A minibinder against a DUF5069 domain-containing protein

The target was a bacterial DUF5069 domain-containing protein, or possibly one domain of it. Its site combined helical surfaces, offering both hydrophobic and charged side chains, with a largely polar loop.

Target sequence: MINYHAPDLTQHPPRSPRVRLGGFAHLPRLIDKARATLAGTNGDYHYDCAMDAHFWSFTGLEAAAFLAEVKTGKCDYDLLTYVLANLQPRRAPSEIAAWSVWLENRPPLAAEGRAYFNQIHTAIGPRREDIGSWVDLLDLEDFVTFGGKS

Starting design, a 67-residue minibinder: GVIERARELFADPDLSPSEVAAEYWELLAEAKDDPELAARLKEEYKRYQDEQDRAKYGPNGPMFRWR

The two are predicted to dock like this:
Amino acid sequence: MINYHAPDLTQHPPRSPRVRLGGFAHLPRLIDKARATLAGTNGDYHYDCAMDAHFWSFTGLEAAAFLAEVKTGKCDYDLLTYVLANLQPRRAPSEIAAWSVWLENRPPLAAEGRAYFNQIHTAIGPRREDIGSWVDLLDLEDFVTFGGKS
Amino acid sequence: GVIERARELFADPDLSPSEVAAEYWELLAEAKDDPELAARLKEEYKRYQDEQDRAKYGPNGPMFRWR
Repeated sequence: MINYHAPDLTQHPPRSPRVRLGGFAHLPRLIDKARATLAGTNGDYHYDCAMDAHFWSFTGLEAAAFLAEVKTGKCDYDLLTYVLANLQPRRAPSEIAAWSVWLENRPPLAAEGRAYFNQIHTAIGPRREDIGSWVDLLDLEDFVTFGGKS
Repeated sequence: GVIERARELFADPDLSPSEVAAEYWELLAEAKDDPELAARLKEEYKRYQDEQDRAKYGPNGPMFRWR
């Protein structure tokens, strides 16, 4: 079995939530965080965070079970195969694509969420007028955290 | 037991939050067939994470645990 090198998330961000695997946005990022968590190199990134919860809700998978699969040394493709085999409910490729578009474009909707979103946006890049979704904000935060200038 | 090991883990001043996280997931795996124990472990870990996030980011620290 091929073991993939765990990323050191104290030195660079995980893959963007916009990177897709098998049509699933966020799945490559989730895998990076899982591998880093197992290796103790996750830094300030949290496996089973609020963003990951959207993936669990859509797929019916559980965080601990997915982590156990990552621990076996599965590559990205084999992890995708596991996800597809264990979807509950089953999902057509078009449903996966639609979910990914939804995830990428989720805005802050509640007043508390909007206030929190704006606080972060102001702190890291208020001139970036193209930041409208949580995924936009996460990409910007990753960039700035590792020395990027907004 | 598992709870005692978790408490020792969360109280260890020589372990980084990442090292604690790695061990926590091992402990949770040991409790997979005991839902009450697993739930208790999750509550203990959340309390640990909240404390660490508050220490690093202030009173609103746990809100940053979204990434």

At the start, the binder's second helix placed S18 against target G40 and N42, W25 against target Y47, D48, A63, A64 and L67, and E26 opposite target K71. From the third helix, K56 and Y57 reached target D44, while the tail, M63 to R67, lay across target residues including Y116, W134 and E141.

All structures and binding effects were computed, and none was measured. A script made each variant from the best design so far, here called the working design.

1. D53N+M63Y probably impaired binding, according to the prediction, and was dropped. Binder M63 had rested against target Y116 and hydrogen-bonded to it through the backbone, whereas the tyrosine found no stable partner. Binder R65 also left target H46. Position 53 only grazed that histidine before and after, so the disturbed tail seemed the likelier cause.

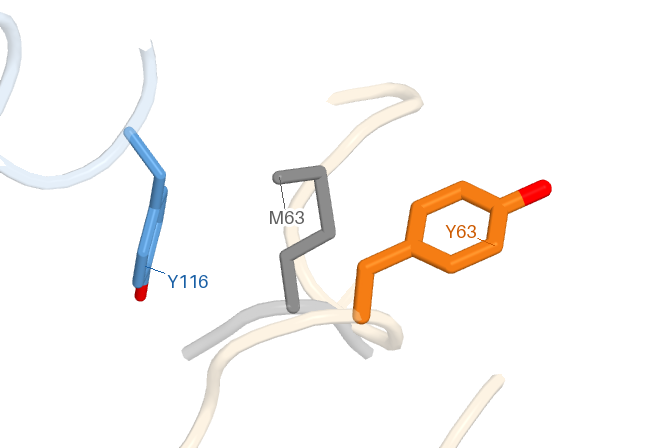
Binder M63Y beside target Y116, with the old side chain in gray, the new one in orange and the target residue in blue. Each close-up shows one of several predicted models, with close polar atoms joined by dashes; the discussion ignores those that don't recur across predictions.

2. Predicted affinity following D53F+R67E turned out lower, and the starting design stayed. Binder R67 had formed a salt bridge with target E141, lain against target Y45 and made a backbone hydrogen bond to target K33. The variant could not be placed reliably. Reversing the charge opposite a glutamate was a plausible cause, though the bulkier residue at 53 may have contributed.

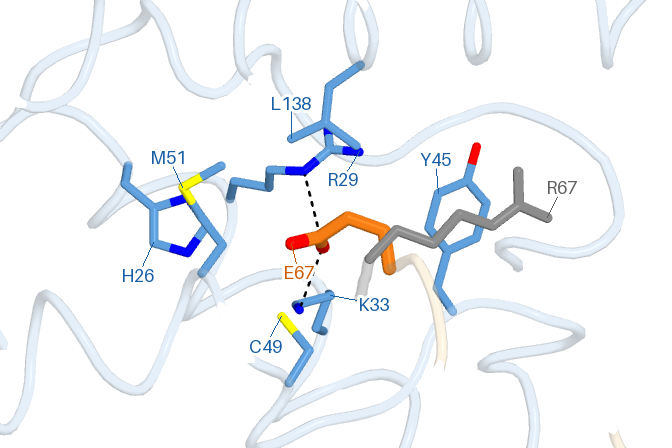
Binder R67E, with target residues including R29, K33, Y45 and L138.

3. Where K56Q+R67L was made, modelled affinity fell steeply, and the pair was discarded. Binder K56 and R67 had formed salt bridges with target D44 and E141, respectively. No dependable binding geometry emerged, perhaps because neither neutral replacement could supply the positive charge that complemented those acids.

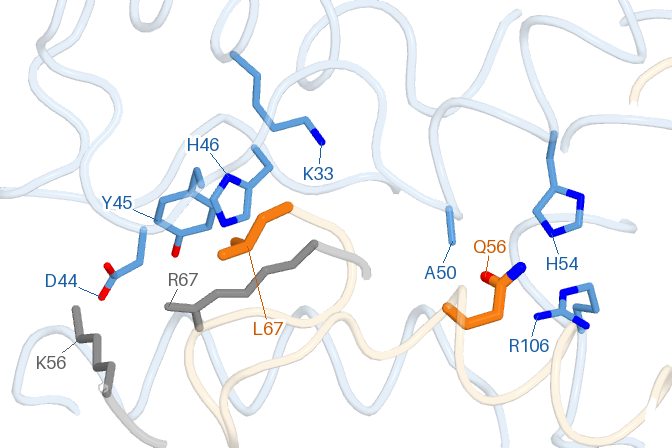
Binder K56Q+R67L, with target residues including K33, D44, Y45 and H46.

4. Against the working design, A21I+F64L greatly lowered predicted affinity and was not kept. Binder A21 had just brushed target T37, while binder F64 had leaned on target I120, its backbone bonded to Y116. The new arrangement was uncertain. Isoleucine may have crowded the helix, or leucine may have supported the tail less well than a ring.

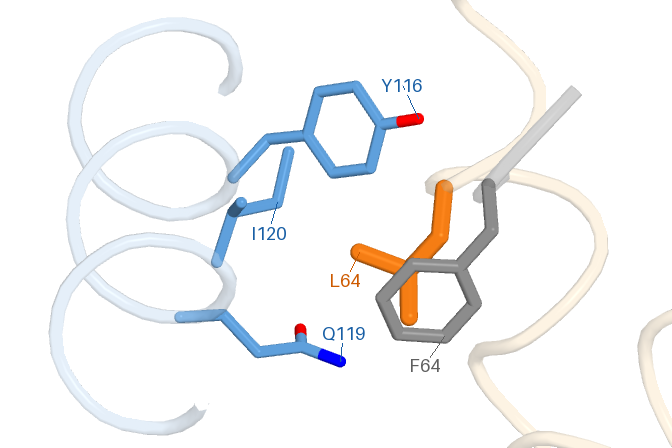
Binder F64L, with target Y116, Q119 and I120.

5. E26R+Y57R was predicted to impair binding severely and was set aside. Binder E26 had paired with target K71, and binder Y57 had hydrogen-bonded to target D44. Arginine at 26 would presumably repel the lysine, while at 57 it replaced a rigid ring with a flexible chain. The variant's position was too uncertain to check either idea.

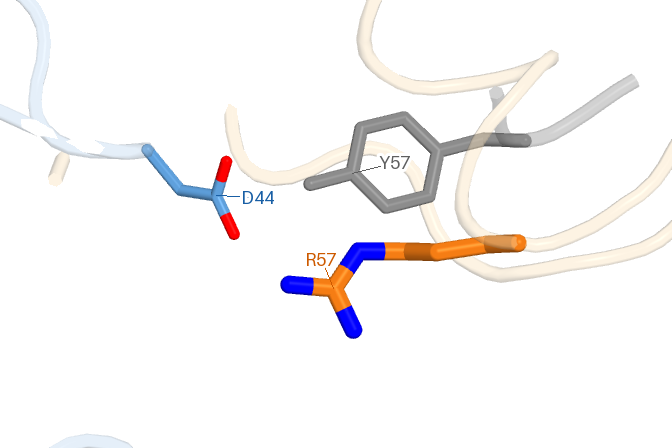
Binder Y57R, with target D44.

6. Computed affinity following E23Q+W66I turned out higher, and both substitutions entered the working design. Binder position 23 had no lasting target contact in either form. Binder W66 had lain against target W134, L137, L138 and E141, and isoleucine retained only W134 and L138. A compact aliphatic group may have fitted this hydrophobic patch more comfortably, although its effect was not isolated.

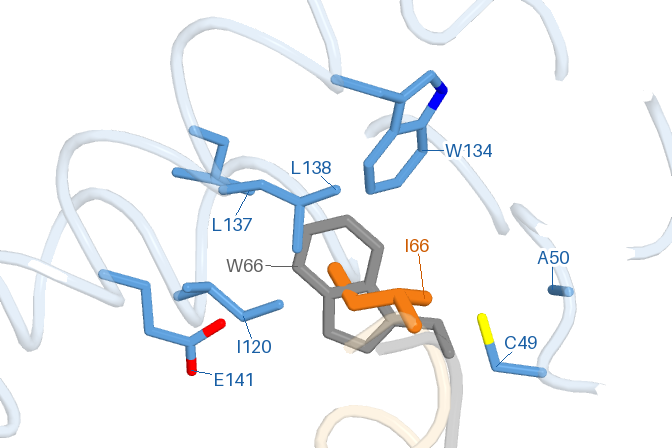
Binder W66I, with target residues including W134, L137, L138 and E141.

7. Where K56E+R65F was made, predicted affinity dropped sharply, and the working design stood. Binder K56 had been paired with target D44, which a glutamate would be expected to repel. Binder R65 had rested on target H46 and shared a main-chain hydrogen bond with target A50. The variant had no well-defined placement, and either substitution could have been responsible.

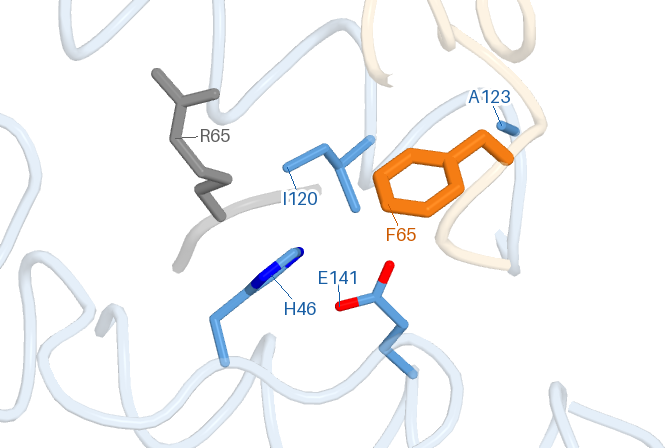
Binder R65F laid onto the earlier design's pose, with target H46, I120, A123 and E141.

8. With the working design as the baseline, A22F+L28D greatly lowered modelled affinity and was rejected. Binder A22 had skimmed target T37 and L38, and binder L28 had sat against target A64. The complex could not be modelled with confidence. A large ring in a small space and a carboxylate against a nonpolar surface were both plausible liabilities.

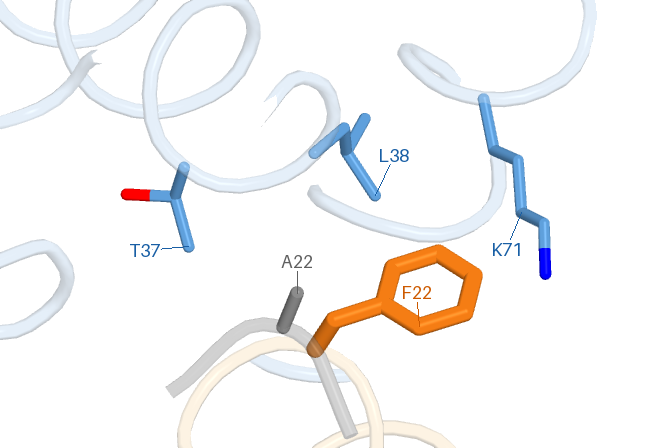
Binder A22F, with target T37, L38 and K71.

9. I66E+R67Q probably impaired binding, as computed, and was left behind. Binder E66 gave up target W134 and L138 and only grazed C49, A50 and M51. Binder Q67 moved onto the vacated patch, losing the arginine's bonds to target K33, Y45, E141 and T145. The tail apparently sat better with a hydrophobic residue followed by a basic one.

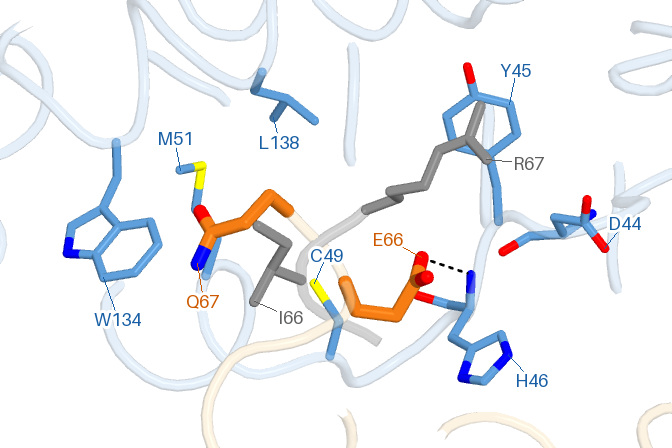
Binder I66E+R67Q, with target residues including Y45, C49, M51, W134 and L138.

10. Predicted affinity following W25F+D53Q came out higher, and both were carried forward. Binder F25 kept target Y47, D48, A64 and L67, while position 53 still only brushed target H46. Elsewhere, binder Y57 and F64 settled against target D44, and binder R65 traded its contact with target H46 for a backbone hydrogen bond to Y116. That rearrangement may have mattered, but neither substitution could be credited alone.

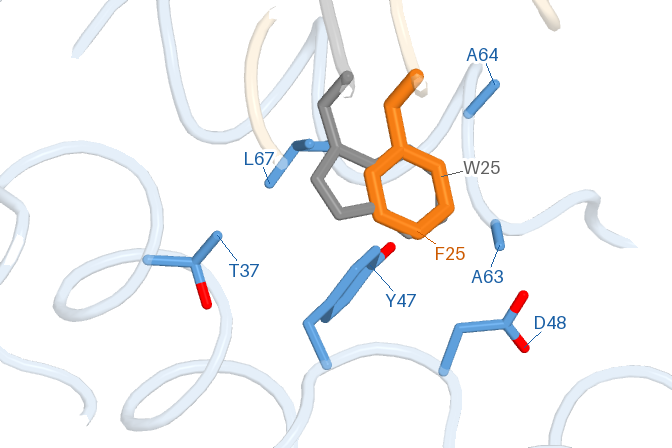
Binder W25F, with target residues including Y47, D48, A64 and L67.

11. Where S18A+A29Y was made, computed affinity slipped, and neither was retained. Binder A18 stayed against target G40 but lacked the hydroxyl to hydrogen-bond to N42. Binder Y29 lay on target A64 and A65, where alanine had hardly reached A64. The added packing apparently did not make up for the lost polar contact.

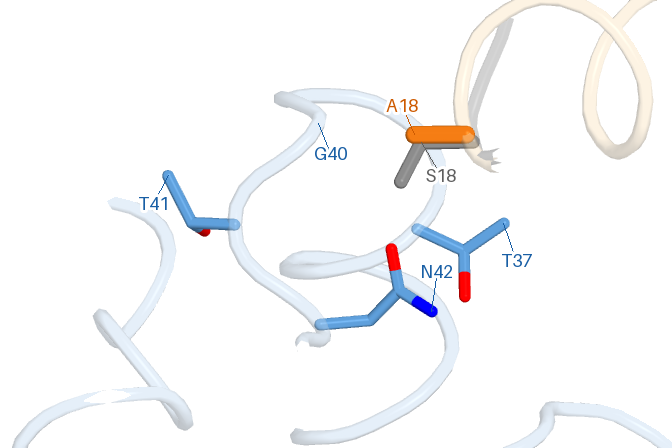
Binder S18A, with target T37, G40, T41 and N42.

12. Relative to the working design, S18L+F25W lowered predicted affinity by a wide margin and was dropped. No reliable bound position was found. Tryptophan at binder position 25 had been accommodated in earlier designs, so suspicion fell more on the leucine, which could not bond to target N42 as serine had and may have been too large beside G40.

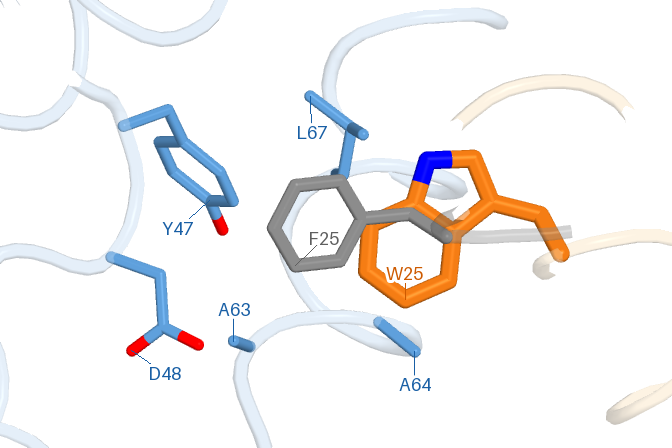
Binder F25W, with target Y47, D48, A63, A64 and L67.

13. K56R+F64K was predicted to weaken binding greatly and was discarded. Binder R56 preserved the salt bridge to target D44. Binder K64, however, only skimmed target D44, H46 and Y116, and binder Y57 also stopped packing against D44. Losing both rings from around that aspartate seemed a likelier cause than exchanging one basic residue for another.

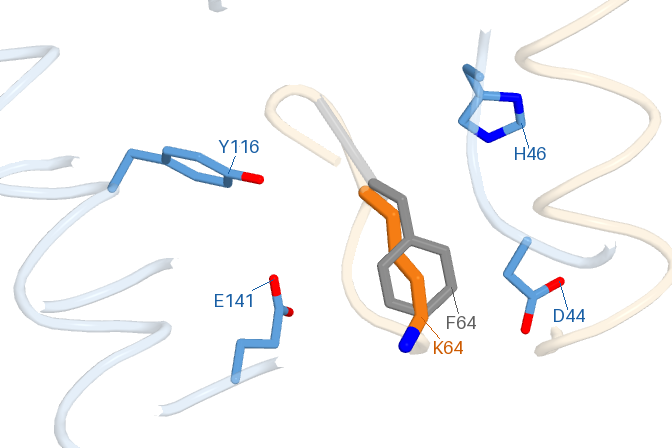
Binder F64K, with target D44, H46, Y116 and E141.

14. Modelled affinity following E8A+L37A turned out higher, and this variant became the working design. Binder positions 8 and 37, in the first and third helices, had no persistent target contact before or after, so the contacts did not explain the gain. Alanine generally favors helices, and an effect through the binder's own fold was possible.

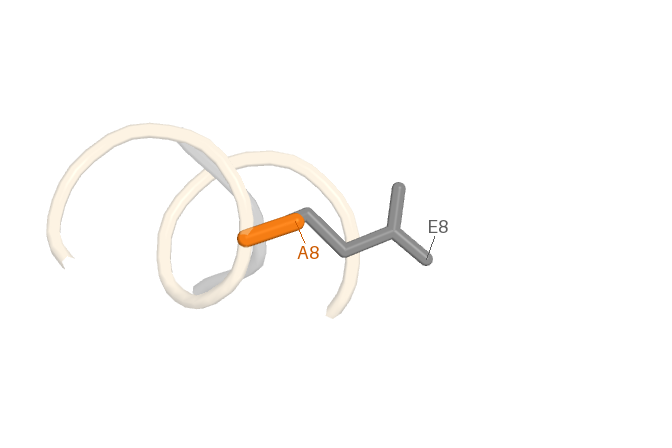
Binder E8A, with no target residue close enough to be drawn.

15. Where L28P+Q49L was made, predicted affinity fell a long way, and the pair was rejected. Binder position 28 lost its hold on target A64, and position 49 exchanged a hydrogen bond to target H46 for simple packing. Binder R65 also lost its main-chain bond to target A50. Proline, lacking an amide hydrogen, may additionally have distorted the second helix.

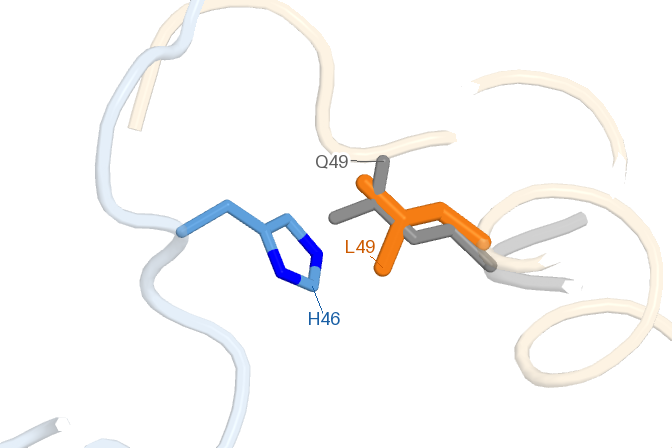
Binder Q49L, with target H46.

16. Compared with the working design, M63A+R67N greatly lowered computed affinity and was not kept. Binder A63 lost the backbone bond to target Y116. Binder N67 made hydrogen bonds to target R29, K33 and D44 and still lay against Y45, but the arginine's links to E141 and T145 were gone. The new neutral contacts seemed a poor substitute for what the tail had lost.

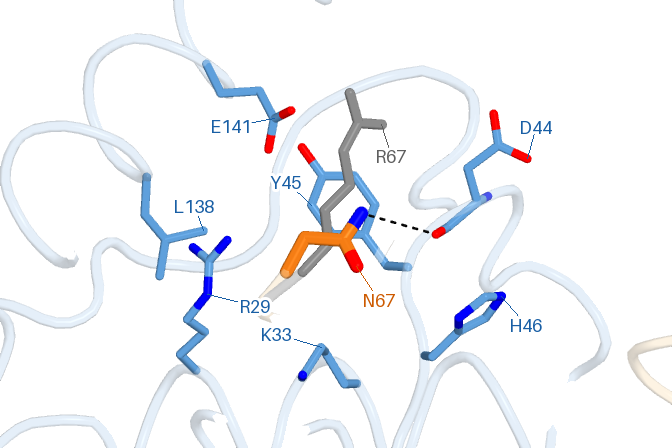
Binder R67N, with target residues including R29, K33, D44, Y45 and E141.

17. P62A+M63L probably impaired binding severely, by the prediction, and was set aside. Binder position 62 had no stable target contact either way, while L63 kept the backbone bond to target Y116 and added packing. Binder R67 gained a hydrogen bond to target Y45, but binder F64 left target D44. These contacts hardly explained so large a loss, though removing proline may have loosened the tail.

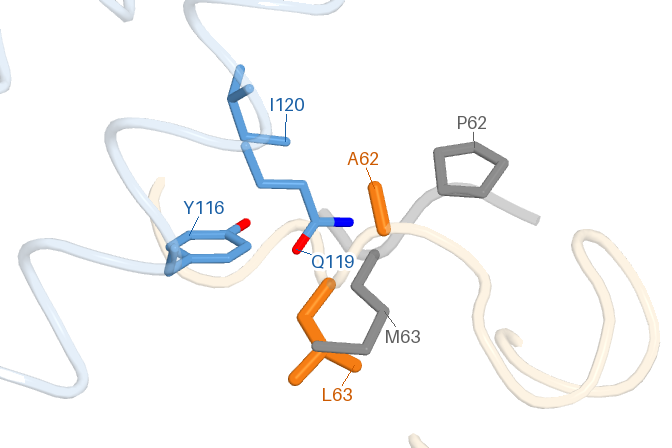
Binder P62A+M63L, with target Y116, Q119 and I120.

18. Predicted affinity following L28I+R67E turned out much lower, leaving the working design unchanged. Binder I28 sat against target A64 as leucine had. Binder E67 abandoned the arginine's site around target E141 for A50, W134 and a salt bridge with R106, and binder R65 lost its bonds to target A50 and E112. The charge reversal appeared to have pulled the tail out of place.

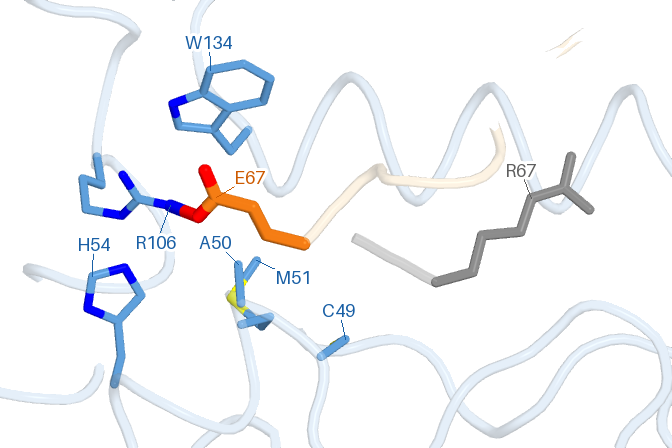
Binder R67E, with the old binder laid onto the new pose and target residues including A50, R106 and W134.

The best design was variant 14, which carried E8A+E23Q+W25F+L37A+D53Q+W66I. It was predicted to bind far better than the starting design, with a confidently modelled interface.

Final sequence: GVIERARALFADPDLSPSEVAAQYFELLAEAKDDPEAAARLKEEYKRYQDEQQRAKYGPNGPMFRIR

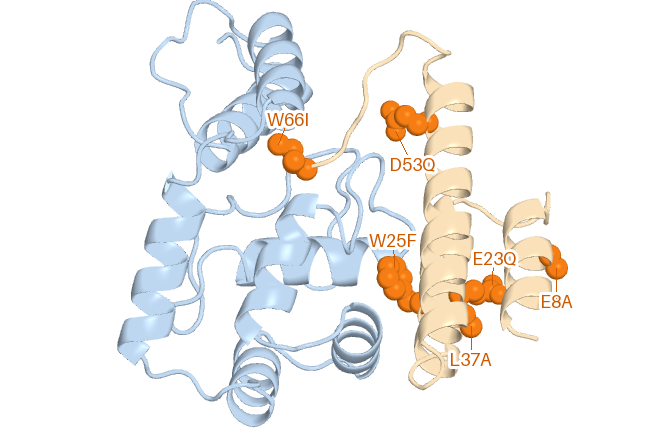
The whole final complex, with the target in pale blue, the binder in pale orange and the side chains that differ from the start as orange spheres.

On the binder's helices, the predictions favored a small hydrogen-bonding residue at 18 for target N42, an aromatic ring at 25 for the surface around target Y47 and L67, an acid at 26 for target K71, and an aliphatic residue at 28 for target A64. Glutamine at 49 suited target H46, while a basic residue at 56 and rings at 57 and 64 suited target D44.

In the binder's tail, they favored keeping P62 and M63, with backbone bonding to target Y116, and R65 opposite target E112. The preferred ending was a compact hydrophobic residue at 66 for target W134 and L138, then arginine at 67 for target E141 and T145. They disfavored variants that removed or reversed the paired charges, added bulk at binder positions 18, 21 or 22, or put aspartate or proline at 28. Because every variant changed two residues, each single-position preference remained an inference.